Fitting a helical minibinder to a Rap1a domain protein

A helix rich in glycine and alanine offers a binder few side chains to grip, so a partner must cover its shallow surface while accommodating the aromatic rings and polar groups nearby. This was the problem posed by a site on the Rap1a immunity protein domain-containing protein from an unclassified Synechococcus.

The target sequence, possibly one domain of the protein, was: MRNQSIKTLALLGGLLLATTTAKAENPYDPNSYWFGFTAGAGATLCQSVKAGIISKANGVSVFDGIRESFETDPKITEFKDDFLVAFQILKKSPDCNGVIE

The starting minibinder, 70 residues long, was: DEDLKIFARKLLEIIQAFKDGKISLKELVKDIKKLGKEMAKDPDARNAIAALKDALPEAVDIFKEVIKEQ

This is the structural model for those sequences.
Amino acid sequence: MRNQSIKTLALLGGLLLATTTAKAENPYDPNSYWFGFTAGAGATLCQSVKAGIISKANGVSVFDGIRESFETDPKITEFKDDFLVAFQILKKSPDCNGVIE
Amino acid sequence: DEDLKIFARKLLEIIQAFKDGKISLKELVKDIKKLGKEMAKDPDARNAIAALKDALPEAVDIFKEVIKEQ
């Protein structure tokens, strides 16, 4: 009985193709997408504040606006929990110090 | 990952437009949300963004690099 957490295409085609199968092994998942969107947008906003491109106050306001969108937009509100998980991770990041409450 | 760089560059373009006074803060939020909905339609981009769940520490350097290009 083998406990393989990765039922990946790599086991069939051989491990030589792991780089090309990485995209195939990560099928689209809307929950993961909206998590990744929030994390990426958040990281970019935090880096923009750190670089002086936008103010801390404006960074906070943009994050608040994005949170409000997940609360009110019926097209994405079902992914509010994914936003919140990403938001919590960003809060712990040193790059987001002072930008996320 | 080139798809993540494209995502980061598009985000920075919107942020830069705000810095340049071309869009308001409300429009900045709206345009970031619109970008999220648009990139969900591109299979390569949406898979790269979804993969951030498992690779965010490694991807942070990509976002830093794009910011430094400005």

All structures and binding outcomes here were computed predictions, not measurements.

Binder helix 1 lay along the target from Phe37 to Asn58. Helix 2 covered target Val62 and Gly65, reached Tyr33 and formed salt bridges with Asp73, while helix 3 ran from target Tyr28 past Gly36 and Gly40 to Gln47. A script made each variant by mutating the running best, initially the starting design.

The predicted effect of p.Phe7Ile/p.Phe18Tyr/p.Lys19Val, in helix 1, was a large reduction in target engagement. Binder Phe7 had covered target Phe37 and Gly40, whereas isoleucine found no lasting partner. Binder Tyr18 gained a hydrogen bond to target Asn58 but left Ile54, which binder Val19 now touched alongside target Ile53. Packing was also lost elsewhere on all three helices, and no single mutation could be blamed.

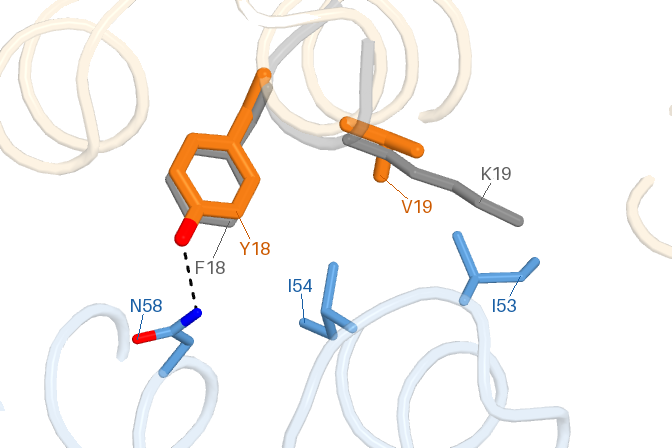
Mutations p.Phe18Tyr/p.Lys19Val are shown with old side chains in gray, new ones in orange and target Ile53, Ile54 and Asn58 in blue. These views use one predicted model apiece and draw its polar contacts as dashes; the text follows the consensus of the predictions, so the two can differ.

Carrying p.Asn47Leu/p.Ile49Arg/p.Ala50Val in helix 3, the design was expected to bind far more weakly than the running best. Binder Ile49 had rested on target Tyr33, Gly36 and Phe37, and binder Ala50 on target Ser32 and Tyr33, while Asn47 only grazed the target. The variant could not be placed reliably. Forcing a charged arginine into a nonpolar patch was one plausible cause.

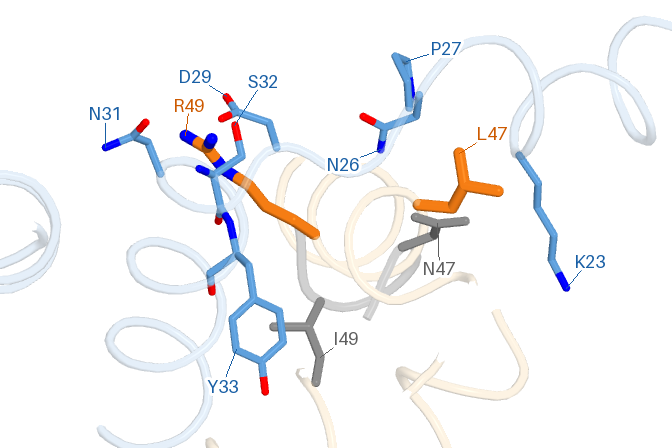
Mutations p.Asn47Leu/p.Ile49Arg are overlaid on the earlier pose near target Asn26, Pro27, Ser32 and Tyr33.

The mutation p.Leu25Tyr was computed to be strongly unfavorable for binding. In helix 2, Leu25 had lain against target Asn58 and Ser61, and with tyrosine no dependable complex emerged. The long, rigid ring may not have fitted there.

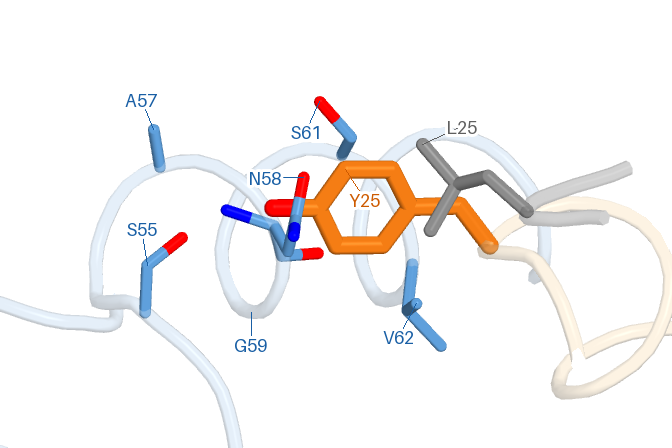
Mutation p.Leu25Tyr is overlaid on the earlier pose near target Asn58, Ser61 and Val62.

With p.Leu35Glu/p.Gly36Ala/p.Phe63Met present, the binder's modelled hold loosened greatly. Binder Leu35 had brushed target Tyr33, to which the backbone of binder Gly36 was hydrogen bonded, and binder Phe63 had covered target Gly40. The variant's position was uncertain, and the effects of the new charge, added methyl group and missing ring could not be separated.

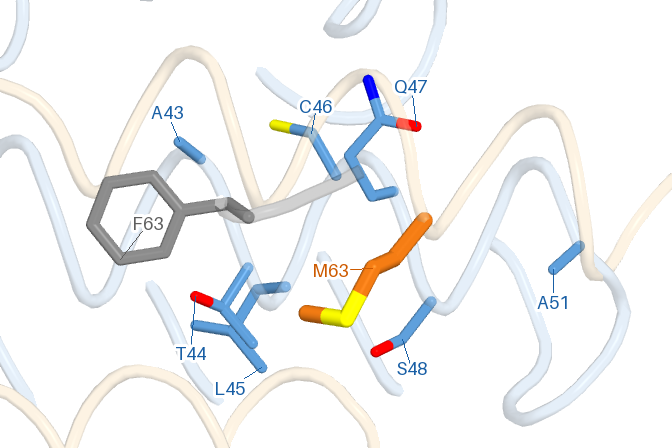
Mutation p.Phe63Met is overlaid on the earlier pose near target Ala43, Thr44 and Gln47.

The effect of p.Gly36Met on predicted engagement was a steep reduction. The helix 2 methionine kept the backbone hydrogen bond to target Tyr33 and added packing against Trp34, Phe37 and Ile66. However, binder Lys33 and Lys37 both lost their salt bridges to target Asp73, the former pairing with target Glu68 instead. The added bulk may have displaced the helix, costing more than the new contacts returned.

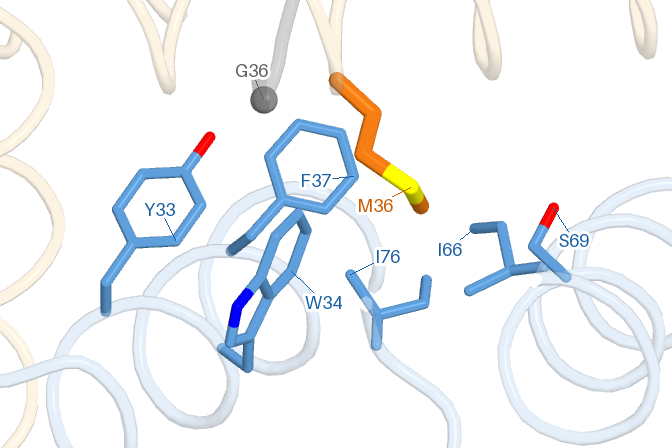
Mutation p.Gly36Met is shown with target Tyr33, Trp34, Phe37 and Ile66.

Carrying p.Ala51Gly, the design was predicted to be a stronger binder, and it became the running best. Neither alanine nor glycine at this helix 3 position touched the target consistently, so the contacts did not explain the gain.

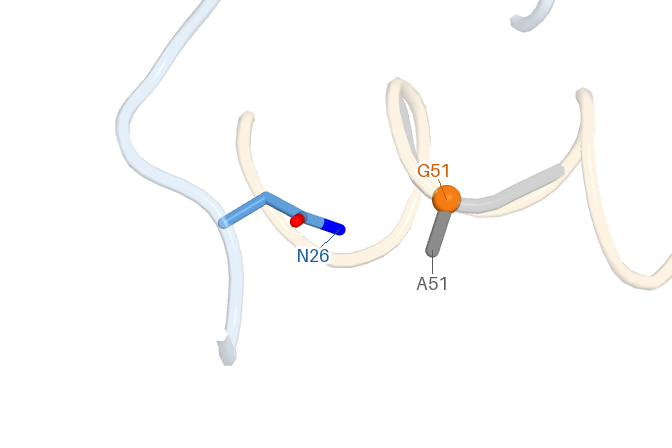
Mutation p.Ala51Gly is shown with target Asn26.

The mutation p.Lys64Arg was about neutral for predicted binding and was not retained. Like lysine, arginine reached from helix 3 to lie against target Gln47 and form a salt bridge with Asp95, suggesting that either long, positive side chain served.

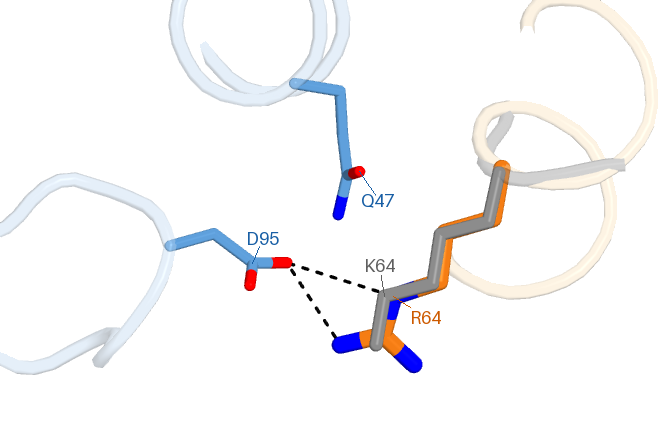
Mutation p.Lys64Arg is shown with target Gln47 and Asp95.

Once p.Ile49Tyr was present, the expected hold on the target loosened sharply. Isoleucine had nestled over target Gly36, between Tyr33 and Phe37, whereas tyrosine gave no trustworthy arrangement. That hollow was probably too small for another ring.

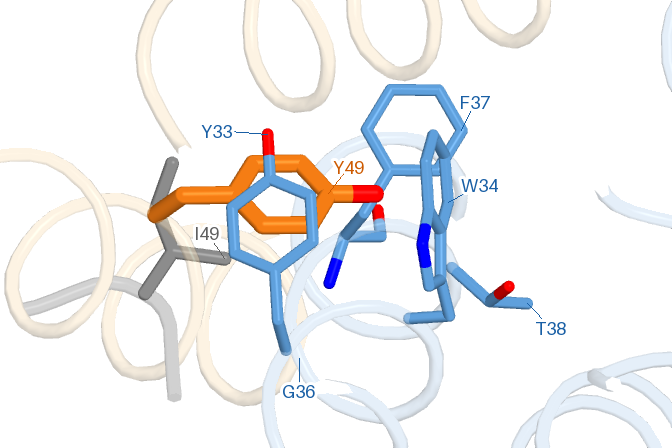
Mutation p.Ile49Tyr is overlaid on the earlier pose near target Tyr33, Gly36 and Phe37.

The computed effect of p.Asp3Glu/p.Leu25Ile/p.Ala40Glu was improved engagement, and all three mutations joined the running best. In helix 2, Ala40 had contacted only target Tyr33. Glutamate preserved that packing and backbone hydrogen bond, extended to target Tyr28 and Trp34, and hydrogen bonded to Tyr28. Binder Ile25 kept leucine's partners, Glu3 made no sustained contact, and Val29 gained target Ile66. Glu40 seemed the likeliest contributor, but it was never tested alone.

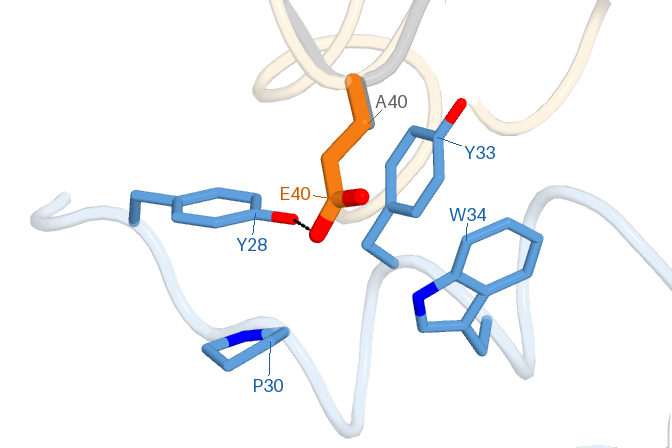
Mutation p.Ala40Glu is shown with target Tyr28, Pro30, Tyr33 and Trp34.

Carrying p.Leu35Glu as its only new mutation, the next variant was modelled as a far weaker binder. Leu35 of helix 2 by now rested against target Phe37, and glutamate left the complex without a well-defined geometry. Burying a carboxylate against a nonpolar ring was probably costly.

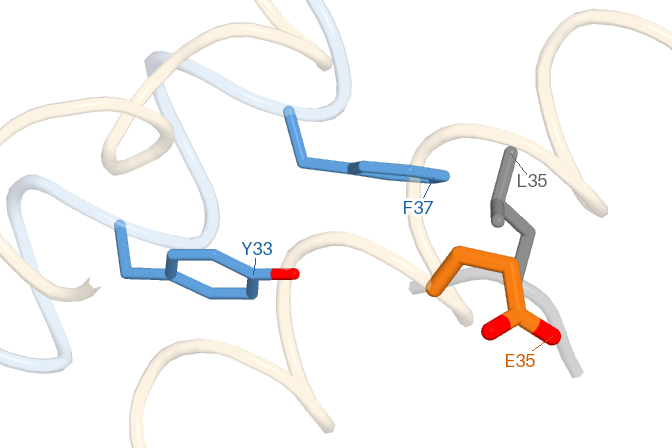
Mutation p.Leu35Glu is overlaid on the earlier pose near target Tyr33 and Phe37.

The mutation p.Phe7Leu was predicted to be roughly neutral for binding and was not kept. In helix 1, leucine gave up target Gly40 but still met Phe37, suggesting that nonpolar contact with that ring mattered more than having an aromatic side chain.

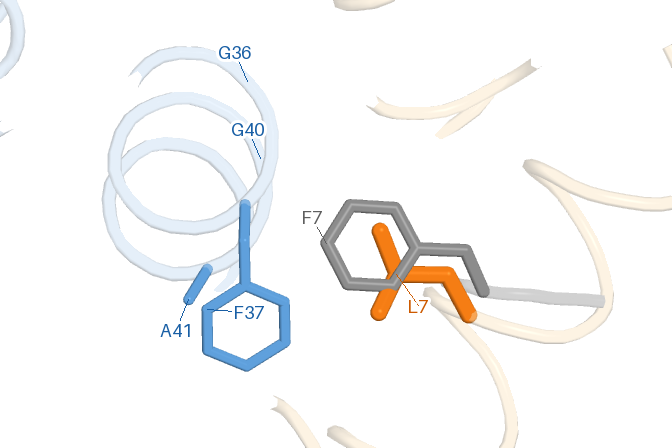
Mutation p.Phe7Leu is shown with target Gly36, Phe37, Gly40 and Ala41.

With p.Leu11Val present, the computed hold tightened, giving a new running best. Valine kept leucine's contacts with target Ala41 and Thr44, and binder Phe7, one turn away, now also reached Ala41. The shorter side chain may have let helix 1 settle closer.

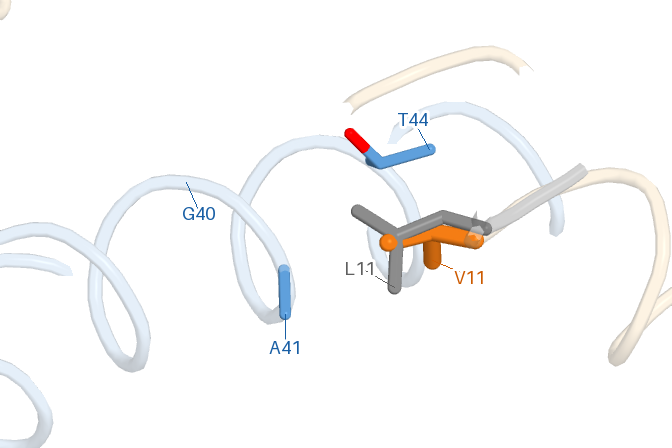
Mutation p.Leu11Val is shown with target Gly40, Ala41 and Thr44.

The effect of p.Val11Thr/p.Glu40Phe/p.Phe63Trp on modelled engagement was a large reduction. Binder Thr11 kept valine's partners but brought a hydroxyl among them. Binder Phe40 retained target Tyr33 and gained Pro30, yet lost Trp34 and Tyr28, including the hydrogen bond to the latter. Binder Trp63 added hydrogen bonds to target Thr44 and the Gly40 backbone, while binder Lys64 left target Gln47. The new bonds apparently did not compensate, though each mutation's share remained unknown.

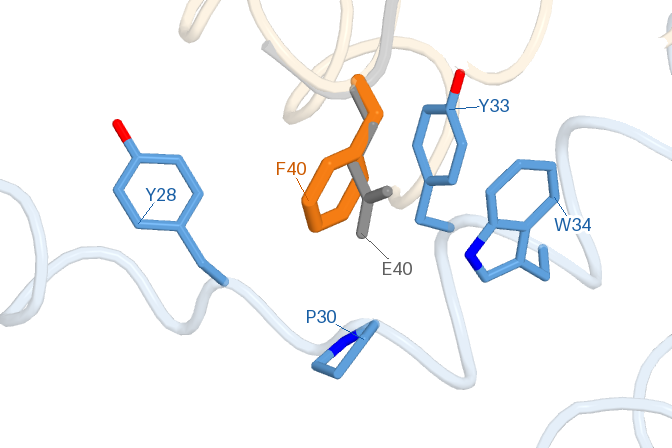
Mutation p.Glu40Phe is shown with target Tyr28, Pro30, Tyr33 and Trp34.

Carrying p.Leu35Thr, the design was expected to bind more weakly than the running best. Threonine lost target Phe37 and only skimmed Tyr33. Binder Ile32 and Lys37 also parted from target Ile66 and Ile76, respectively, although binder Ile15 gained target Ile54. As with glutamate, a polar group seemed a poor substitute for leucine's hydrocarbon.

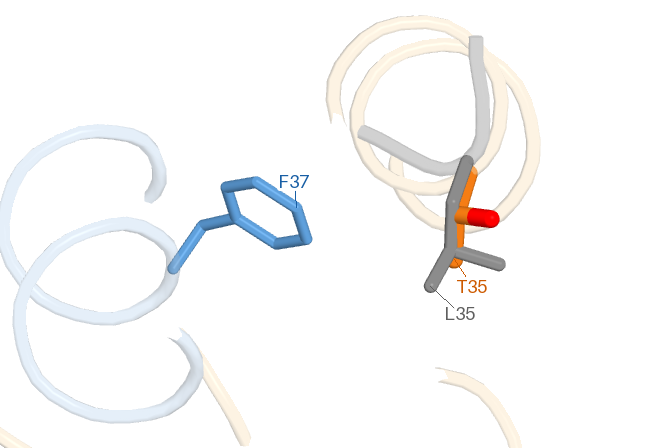
Mutation p.Leu35Thr is shown with target Phe37.

The mutation p.Leu28Ile was essentially neutral for computed binding and was not carried forward. Both isomers reached from helix 2 to target Val62, and a new contact between binder Ile15 and target Ile54 brought no evident benefit.

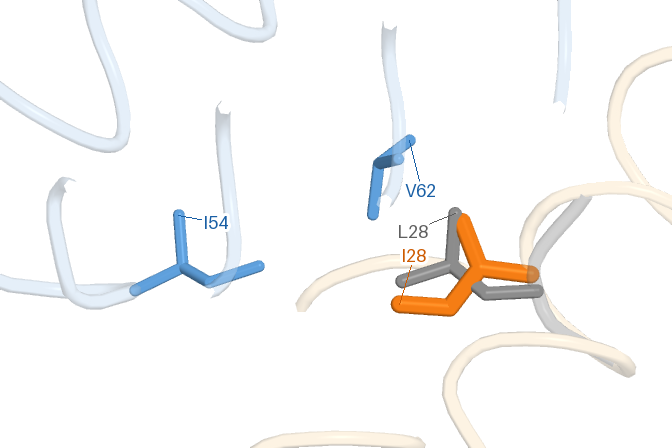
Mutation p.Leu28Ile is shown with target Ile54 and Val62.

With p.Ile32Val present, the predicted hold loosened. Ile32 of helix 2 had spanned target Phe37 and Ile66, but valine reached only Phe37, and binder Lys33 lost a hydrogen bond to target Ser69. Isoleucine's extra carbon appeared necessary to bridge the gap.

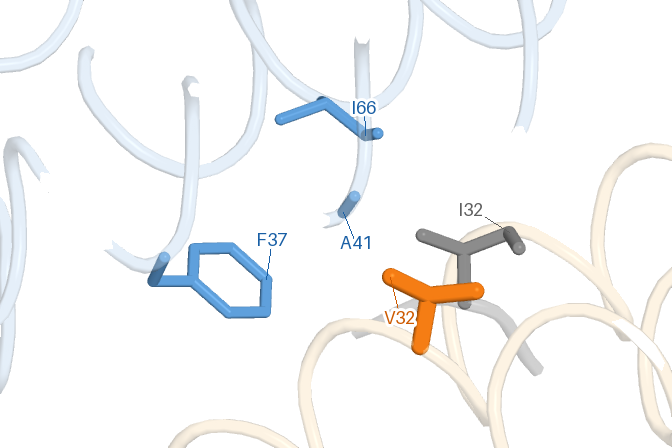
Mutation p.Ile32Val is shown with target Phe37, Ala41 and Ile66.

The best design overall carried p.Asp3Glu/p.Leu11Val/p.Leu25Ile/p.Ala40Glu/p.Ala51Gly. It was predicted to bind far better than the starting design, and its interface was modelled with confidence.

Its sequence was: DEELKIFARKVLEIIQAFKDGKISIKELVKDIKKLGKEMEKDPDARNAIAGLKDALPEAVDIFKEVIKEQ

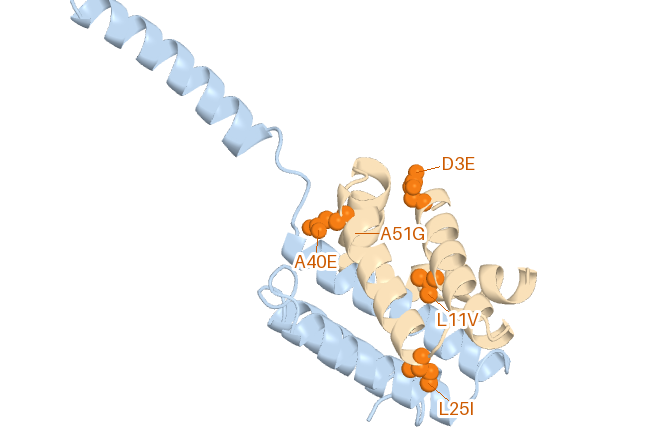
The whole final complex is shown with the target in pale blue, the binder in pale orange and side chains differing from the start as orange spheres.

The predictions favored a nonpolar cluster around target Phe37, built from phenylalanine or leucine at binder position 7, isoleucine at 32 and 49, and leucine at 35. They preferred valine to leucine at binder position 11, opposite target Ala41 and Thr44, and accepted leucine or isoleucine at binder positions 25 and 28. At the rim, the favored design set binder Glu40 against target Tyr28 and kept binder Lys33 and Lys37 paired with target Asp73. Lysine and arginine served about equally at binder position 64, and glycine was favored at 51 for no visible reason.

The predictions disfavored tyrosine at binder positions 25 and 49, methionine in place of binder Gly36, polar replacements for Leu35 and shortening of Ile32. On this shallow surface, they rewarded side chains matched to the available space more reliably than additional contacts.